Student: The target is a SPIN-DOC-like zinc-finger domain-containing protein from Aphidinae.

Target sequence: MNVSKKRKIDSECRVFQHKWINQYFVIENKGKVMCLVCRELISVLKEYNIKWHYESKHKVKYDSLYGQLREIEVNKLQ

Starting antibody: VH: EVKLQESGPSLVKPSQTLSLTCSVTGDSGEKIPWSWIRQFPGNRLEYMGFVNRFGRTSYNPSLKSRISITRDTSKNQYYLDLNSVTTEDTAVYYCANISGDYWGQGTTVTVSS VL: DIELTQSPATLSVTPGNSVSISCRASQSSTNELAAKLLFWYQQKSHESPRLLIKYVDELASGIPSRFSGSGSGTDFTLSINSVETEDLAVYFCQQPTHDYTTFGGGTKLEIK

Tutor: Every structure and binding outcome here is predicted by computation, and none is measured.

Student: Numbering sequentially along each chain, round one makes VL Y55E in CDR-L2 and VL H98F in CDR-L3. What happens?

Tutor: The design ranks worse than the start. VL E55 adds a salt bridge to target K76, which the tyrosine only rested against. VL F98 still lies against target Y66 and L69, but its ring cannot make histidine's hydrogen bond to the Y66 backbone. That loss may outweigh the salt bridge, though the changes are not separated. Neither is kept.

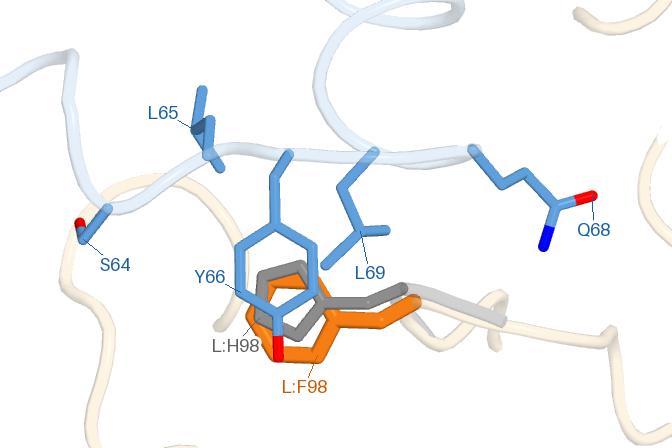
VL H98F near target S64, L65, Y66, Q68 and L69, with the old side chain gray, the new one orange and the target's residues blue. These views use one predicted model apiece and draw its polar contacts as dashes; the text follows the consensus of the predictions, so the two can differ.

Student: What about VH I98L in CDR-H3, VL A34V in CDR-L1 and VL H98N?

Tutor: Predicted binding is stronger, and all three carry forward. VL N98 hydrogen-bonds to the target backbone at S64 as well as Y66, so its small amide seems to suit this loop. VH L98 adds target E71 to isoleucine's contacts with Q68 and I72, while VL V34 grazes target L65 in addition to L69. No single change can take the credit.

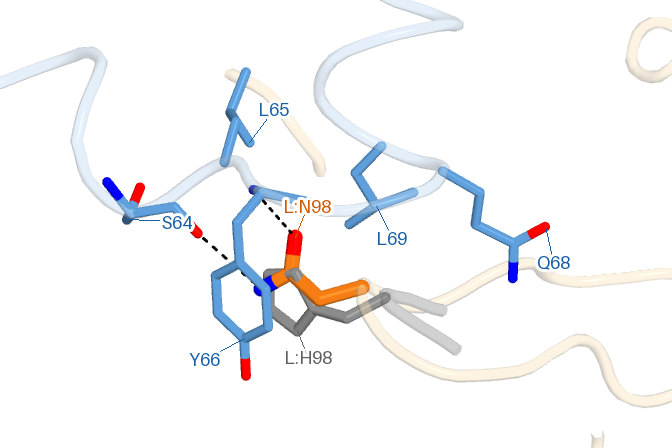
VL H98N beside target S64, L65, Y66, Q68 and L69.

Student: How does VL P96S, in CDR-L3, compare with the best design so far?

Tutor: It ranks far worse. Proline sits against L69 and I72 on a target helix, whereas serine only brushes them, and VL N98 loses its backbone hydrogen bond to target Q68. Proline probably both fills a hydrophobic spot and holds its loop in shape, so it stays.

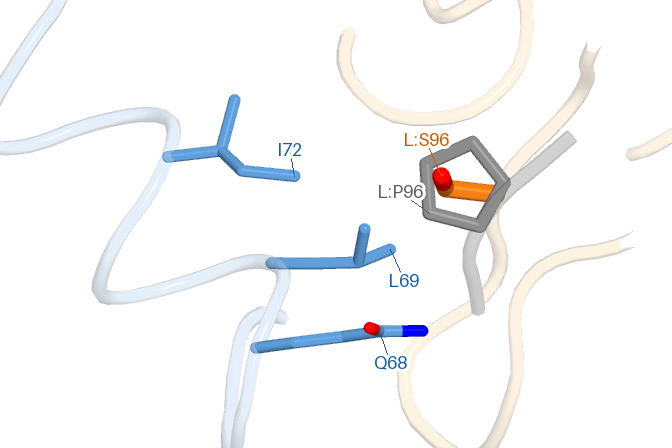
VL P96S with target Q68, L69 and I72.

Student: And VL D99N, further along that loop?

Tutor: Predicted binding is essentially unchanged. Aspartate lies against target Y66 and hydrogen-bonds to it, while asparagine makes only glancing contact. That interaction apparently contributes little, but with no gain the aspartate remains.

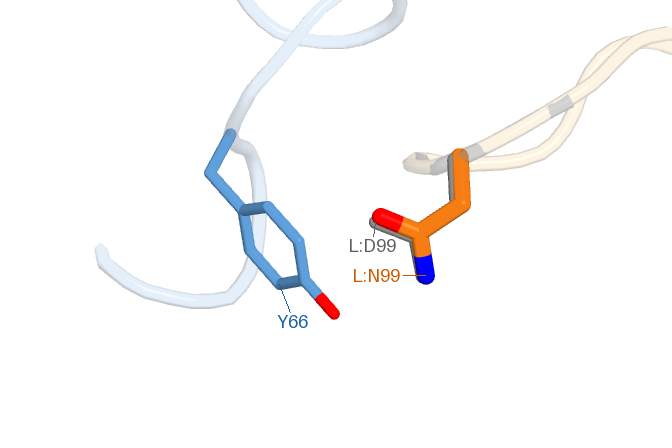
VL D99N next to target Y66.

Student: What does VL L37D do in CDR-L1?

Tutor: It is predicted to be tolerated, though it is not adopted. Leucine's contact with target L69 gives way to faint touches on L69, I72 and K76. VL V34 settles against L69, which may compensate.

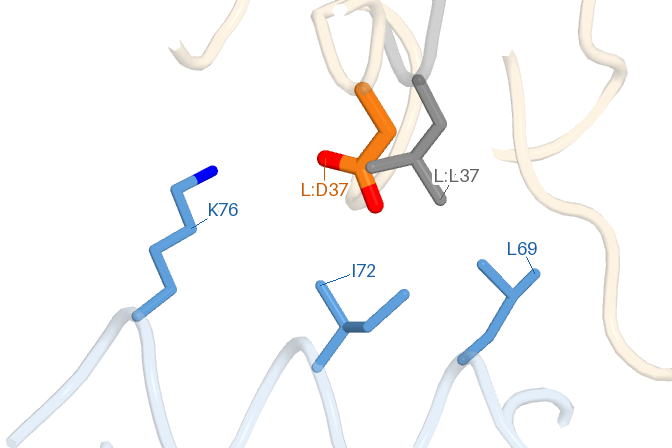
VL L37D with target L69, I72 and K76.

Student: Next is VL T97G, in CDR-L3.

Tutor: The design ranks about the same, and threonine stays. This position hydrogen-bonds to target Q68 through its backbone, which glycine can do too. That likely explains why the side chain is dispensable.

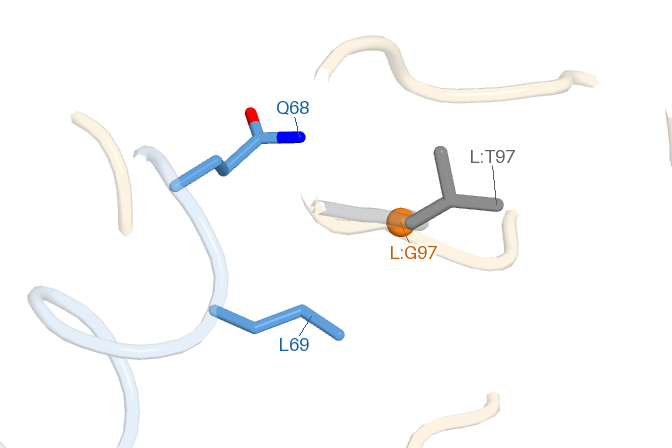
VL T97G near target Q68 and L69.

Student: Suppose VH L98R comes together with VL D99E?

Tutor: Predicted binding is weaker, so both are dropped. VL E99 preserves aspartate's contacts with target Y66. VH R98 retains only I72 of leucine's three target partners, and forms no salt bridge with E71. VH Y47 also loses its hydrogen bond to target Q68, and VH F50 its contact with E71. I suspect the long, charged arginine fits poorly, but it is not tested alone.

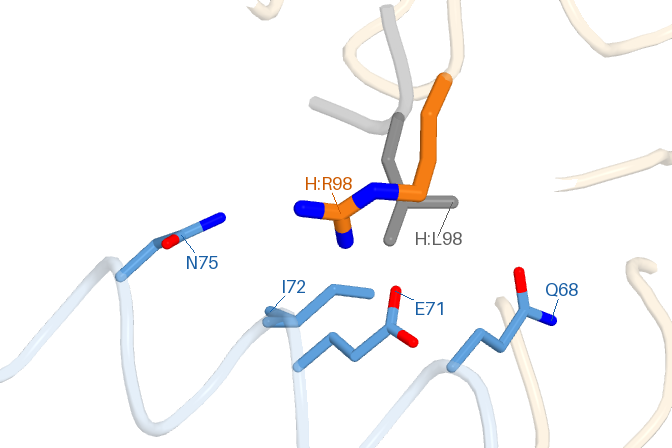
VH L98R with target Q68, E71, I72 and N75.

Student: How about VH P33N in CDR-H1, with VL P96L and VL D99N?

Tutor: The set is predicted to be very damaging, and is discarded. VH N33 adds a hydrogen bond to target E71, and VL N99 keeps one to Y66. VL L96 touches target L69 and I72 as proline does, yet VL N98 again loses its backbone bond to Q68. This hints that hydrophobic contact cannot replace proline's rigidity, although the other changes may contribute.

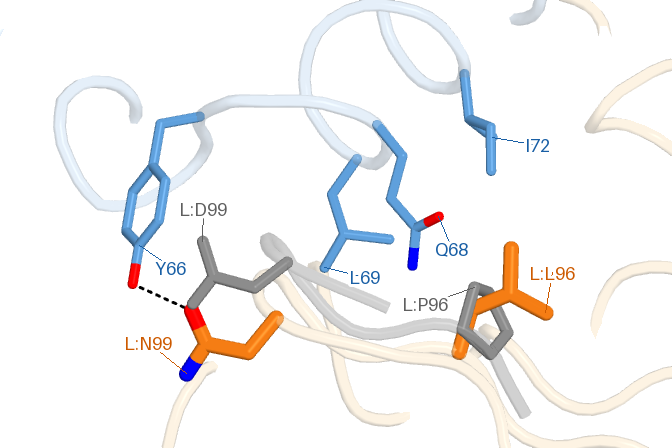
VL P96L and D99N with target Y66, Q68, L69 and I72.

Student: What comes of VL N31H in CDR-L1, plus VL V34A and P96R?

Tutor: Predicted binding is reduced, and none is kept. VL H31 retains the hydrogen bond to target S64 and adds one to the K61 backbone, while VL A34 no longer grazes L65. VL R96 hydrogen-bonds to target Q68 but leaves L69, and VL N98's backbone bond to Q68 disappears once more. Losing proline is a plausible cause, though not isolated here.

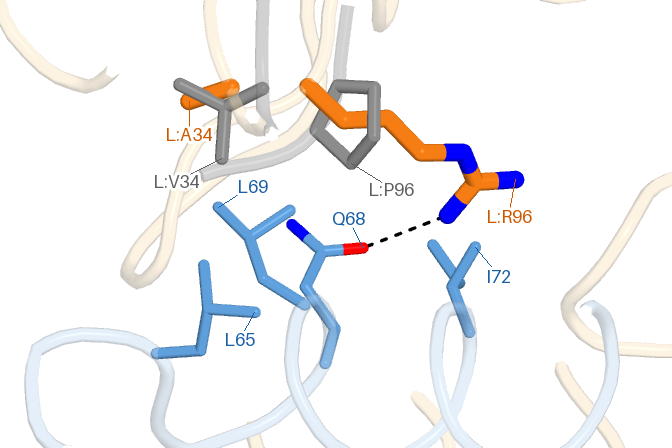
VL P96R and V34A with target L65, Q68, L69 and I72.

Student: Then VL N31D, with VL Y100N in CDR-L3?

Tutor: This pair ranks better and becomes the best design so far. The contacts do not explain why. VL D31 only skims target S64, where asparagine made a hydrogen bond, and VL N100 keeps tyrosine's backbone bond to target Q68. VH Y47 even loses its bond to Q68.

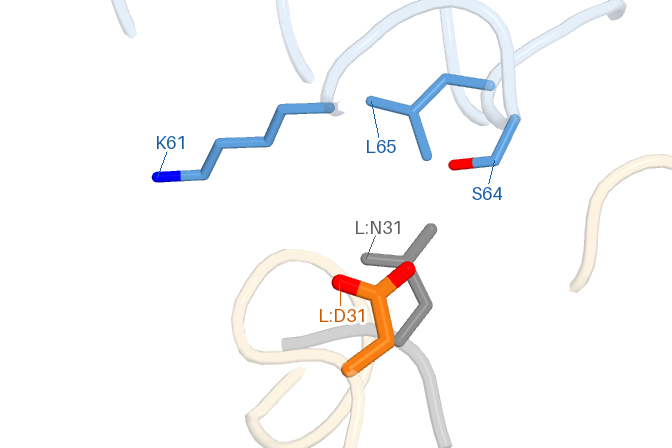
VL N31D near target K61, S64 and L65.

Student: What follows from VL E32Q and L33W in CDR-L1, with VL T97F?

Tutor: Predicted binding is much weaker, so none carries forward. Neutral VL Q32 loses glutamate's salt bridge to target K61. VL W33 keeps leucine's contacts with target K61, Y62 and L65, and also reaches E73 and S64. VL F97 retains the backbone bond to Q68. However, VH L98 slips off target I72 and VL L37 off L69, so the bulky rings may be displacing their neighbors.

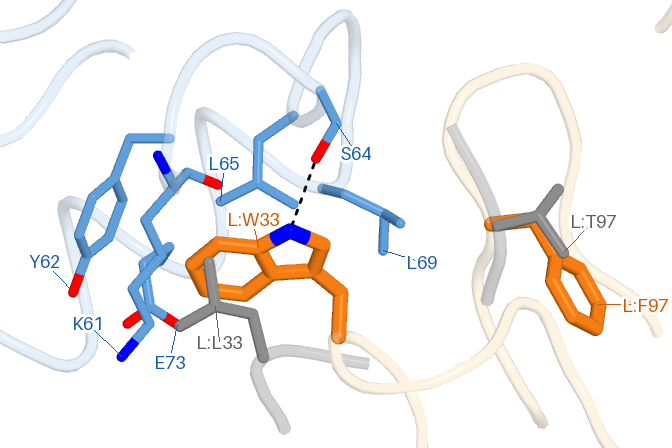
VL L33W and T97F with target K61, Y62, S64, L65, L69 and E73.

Student: And VL T97N, N98L and D99N, side by side?

Tutor: Together they are predicted to weaken binding, and are left behind. VL N97 keeps the backbone bond to target Q68, while VL N99 loses hold of Y66. VL L98 still rests against target Y66 and L69, but cannot make asparagine's hydrogen bonds to the S64 and Y66 backbone. As with phenylalanine, this suggests the position needs a polar group, though neither replacement appears alone.

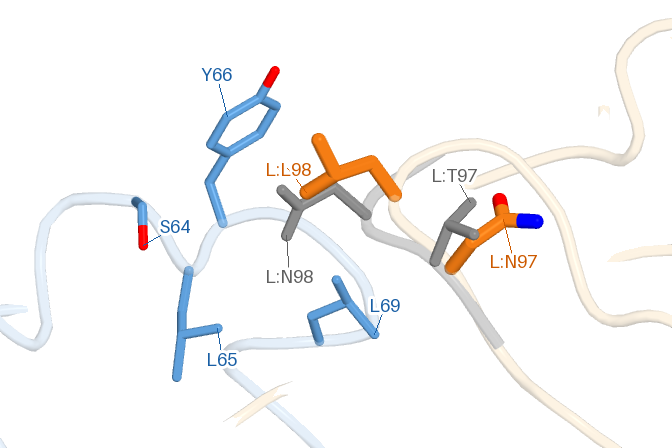
VL N98L and T97N with target S64, L65, Y66 and L69.

Student: Do VH F54L, in CDR-H2, and VL D31E make a difference?

Tutor: The ranking hardly moves, and neither is adopted. VH L54 touches target K19 but, unlike phenylalanine, misses H18. VL E31 gives up the faint contact with target S64. Both contacts seem peripheral.

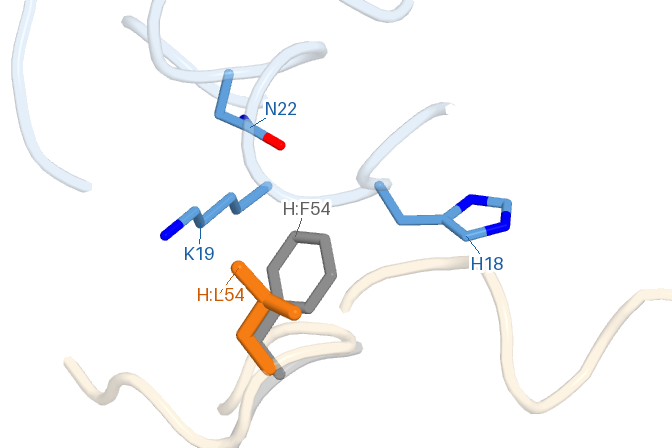
VH F54L beside target H18, K19 and N22.

Student: What about VH F50M, also in CDR-H2, with VL T97I?

Tutor: That design ranks worse and is set aside. Phenylalanine covers target G67, Q68 and E71, whereas methionine misses E71. VL I97 keeps the backbone bond to Q68, but VL D99 loses its hydrogen bond to Y66. A flat ring may cover this helix surface better, though the branched isoleucine could also be responsible.

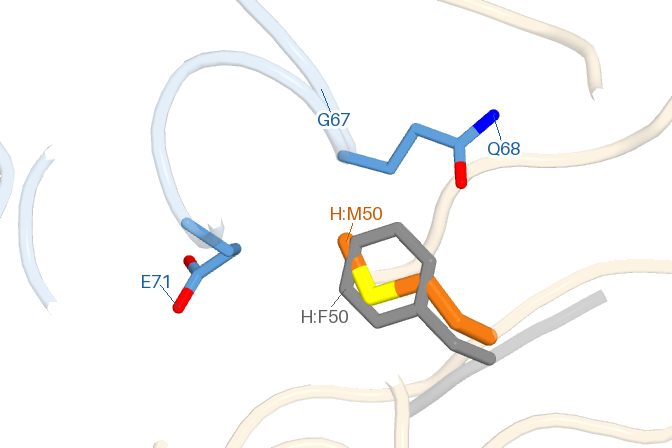
VH F50M with target G67, Q68 and E71.

Student: How does VL L37F fare?

Tutor: Predicted binding is improved, and the change is kept. Leucine touches only target L69, while phenylalanine spans L65, L69 and I72. VH S99 gains a hydrogen bond to target N75, and VL E58 a salt bridge to K76, although a few contacts elsewhere fade. Since aspartate here made little difference, leucine probably underuses a hydrophobic patch that the larger ring can cover.

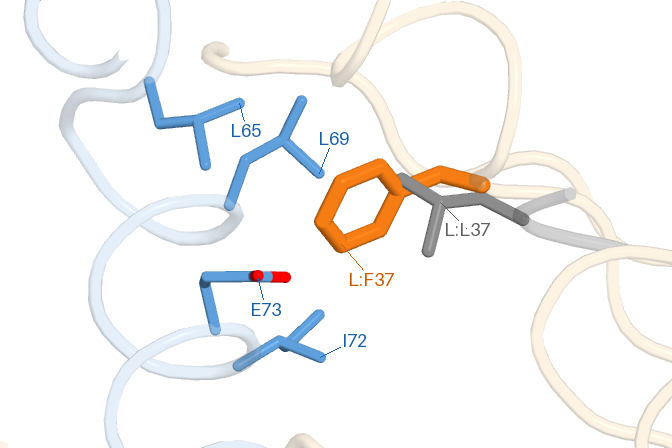
VL L37F with target L65, L69, I72 and E73.

Student: And VL E32P with VL L38F, both in CDR-L1?

Tutor: They are predicted to be tolerated, with no gain, so neither is retained. VL P32 gives up the salt bridge to target K61, and VL position 38 has no lasting target contact with either side chain. The bridge thus looks expendable, and its loss alone is unlikely to explain the earlier drop with VL E32Q, L33W and T97F.

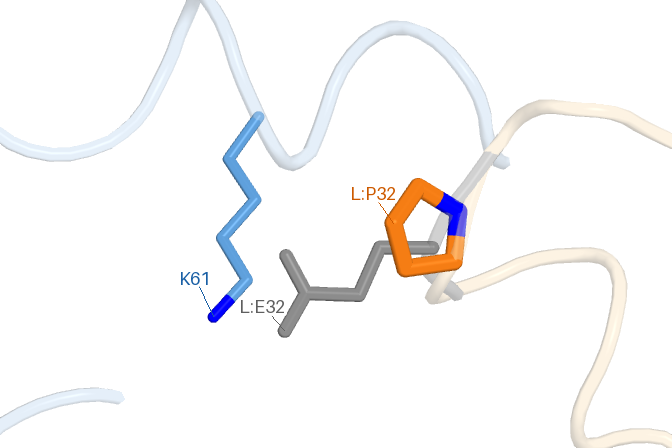
VL E32P near target K61.

Student: Which design is best overall?

Tutor: The one carrying VH I98L and VL N31D, A34V, L37F, H98N and Y100N. It ranks far better than the start, and its interface is predicted with confidence.

Final antibody: VH: EVKLQESGPSLVKPSQTLSLTCSVTGDSGEKIPWSWIRQFPGNRLEYMGFVNRFGRTSYNPSLKSRISITRDTSKNQYYLDLNSVTTEDTAVYYCANLSGDYWGQGTTVTVSS VL: DIELTQSPATLSVTPGNSVSISCRASQSSTDELVAKFLFWYQQKSHESPRLLIKYVDELASGIPSRFSGSGSGTDFTLSINSVETEDLAVYFCQQPTNDNTTFGGGTKLEIK

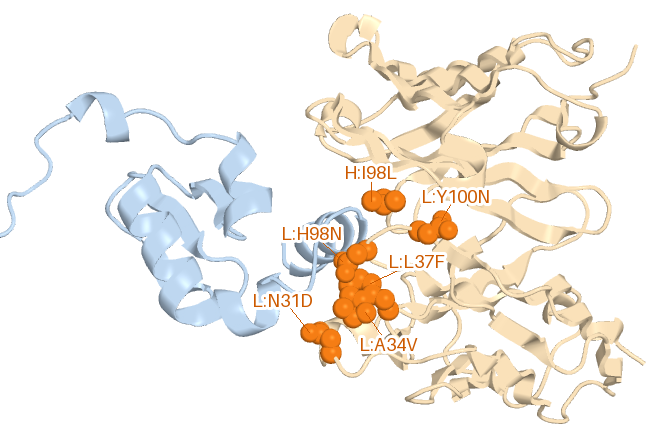
The whole final complex, with the target pale blue, the binder pale orange and side chains that differ from the start as orange spheres.

Student: So what does this target want from a binder?

Tutor: The predictions favor hydrophobic cover for target L65, L69 and I72. The clearest evidence, from single changes, supports a rigid proline at VL 96 and an aromatic ring at VL 37. Combined changes more tentatively favor leucine at VL 33, and VH F50 and VH L98 against target Q68 and E71.

They also favor hydrogen bonds around that patch. A small polar side chain such as VL N98 reaches the target backbone at S64 and Y66, while target Q68 bonds to the CDR-L3 backbone and VL T101. There is more freedom at VL 32, VL 99 and VH 54.

The modelled results argue against replacing VL P96 and, less firmly, against nonpolar residues at VL 98, arginine at VH 98, or bulky rings at VL 33 and 97 together. An added salt bridge or hydrogen bond is no assurance of stronger predicted binding when central contacts are lost.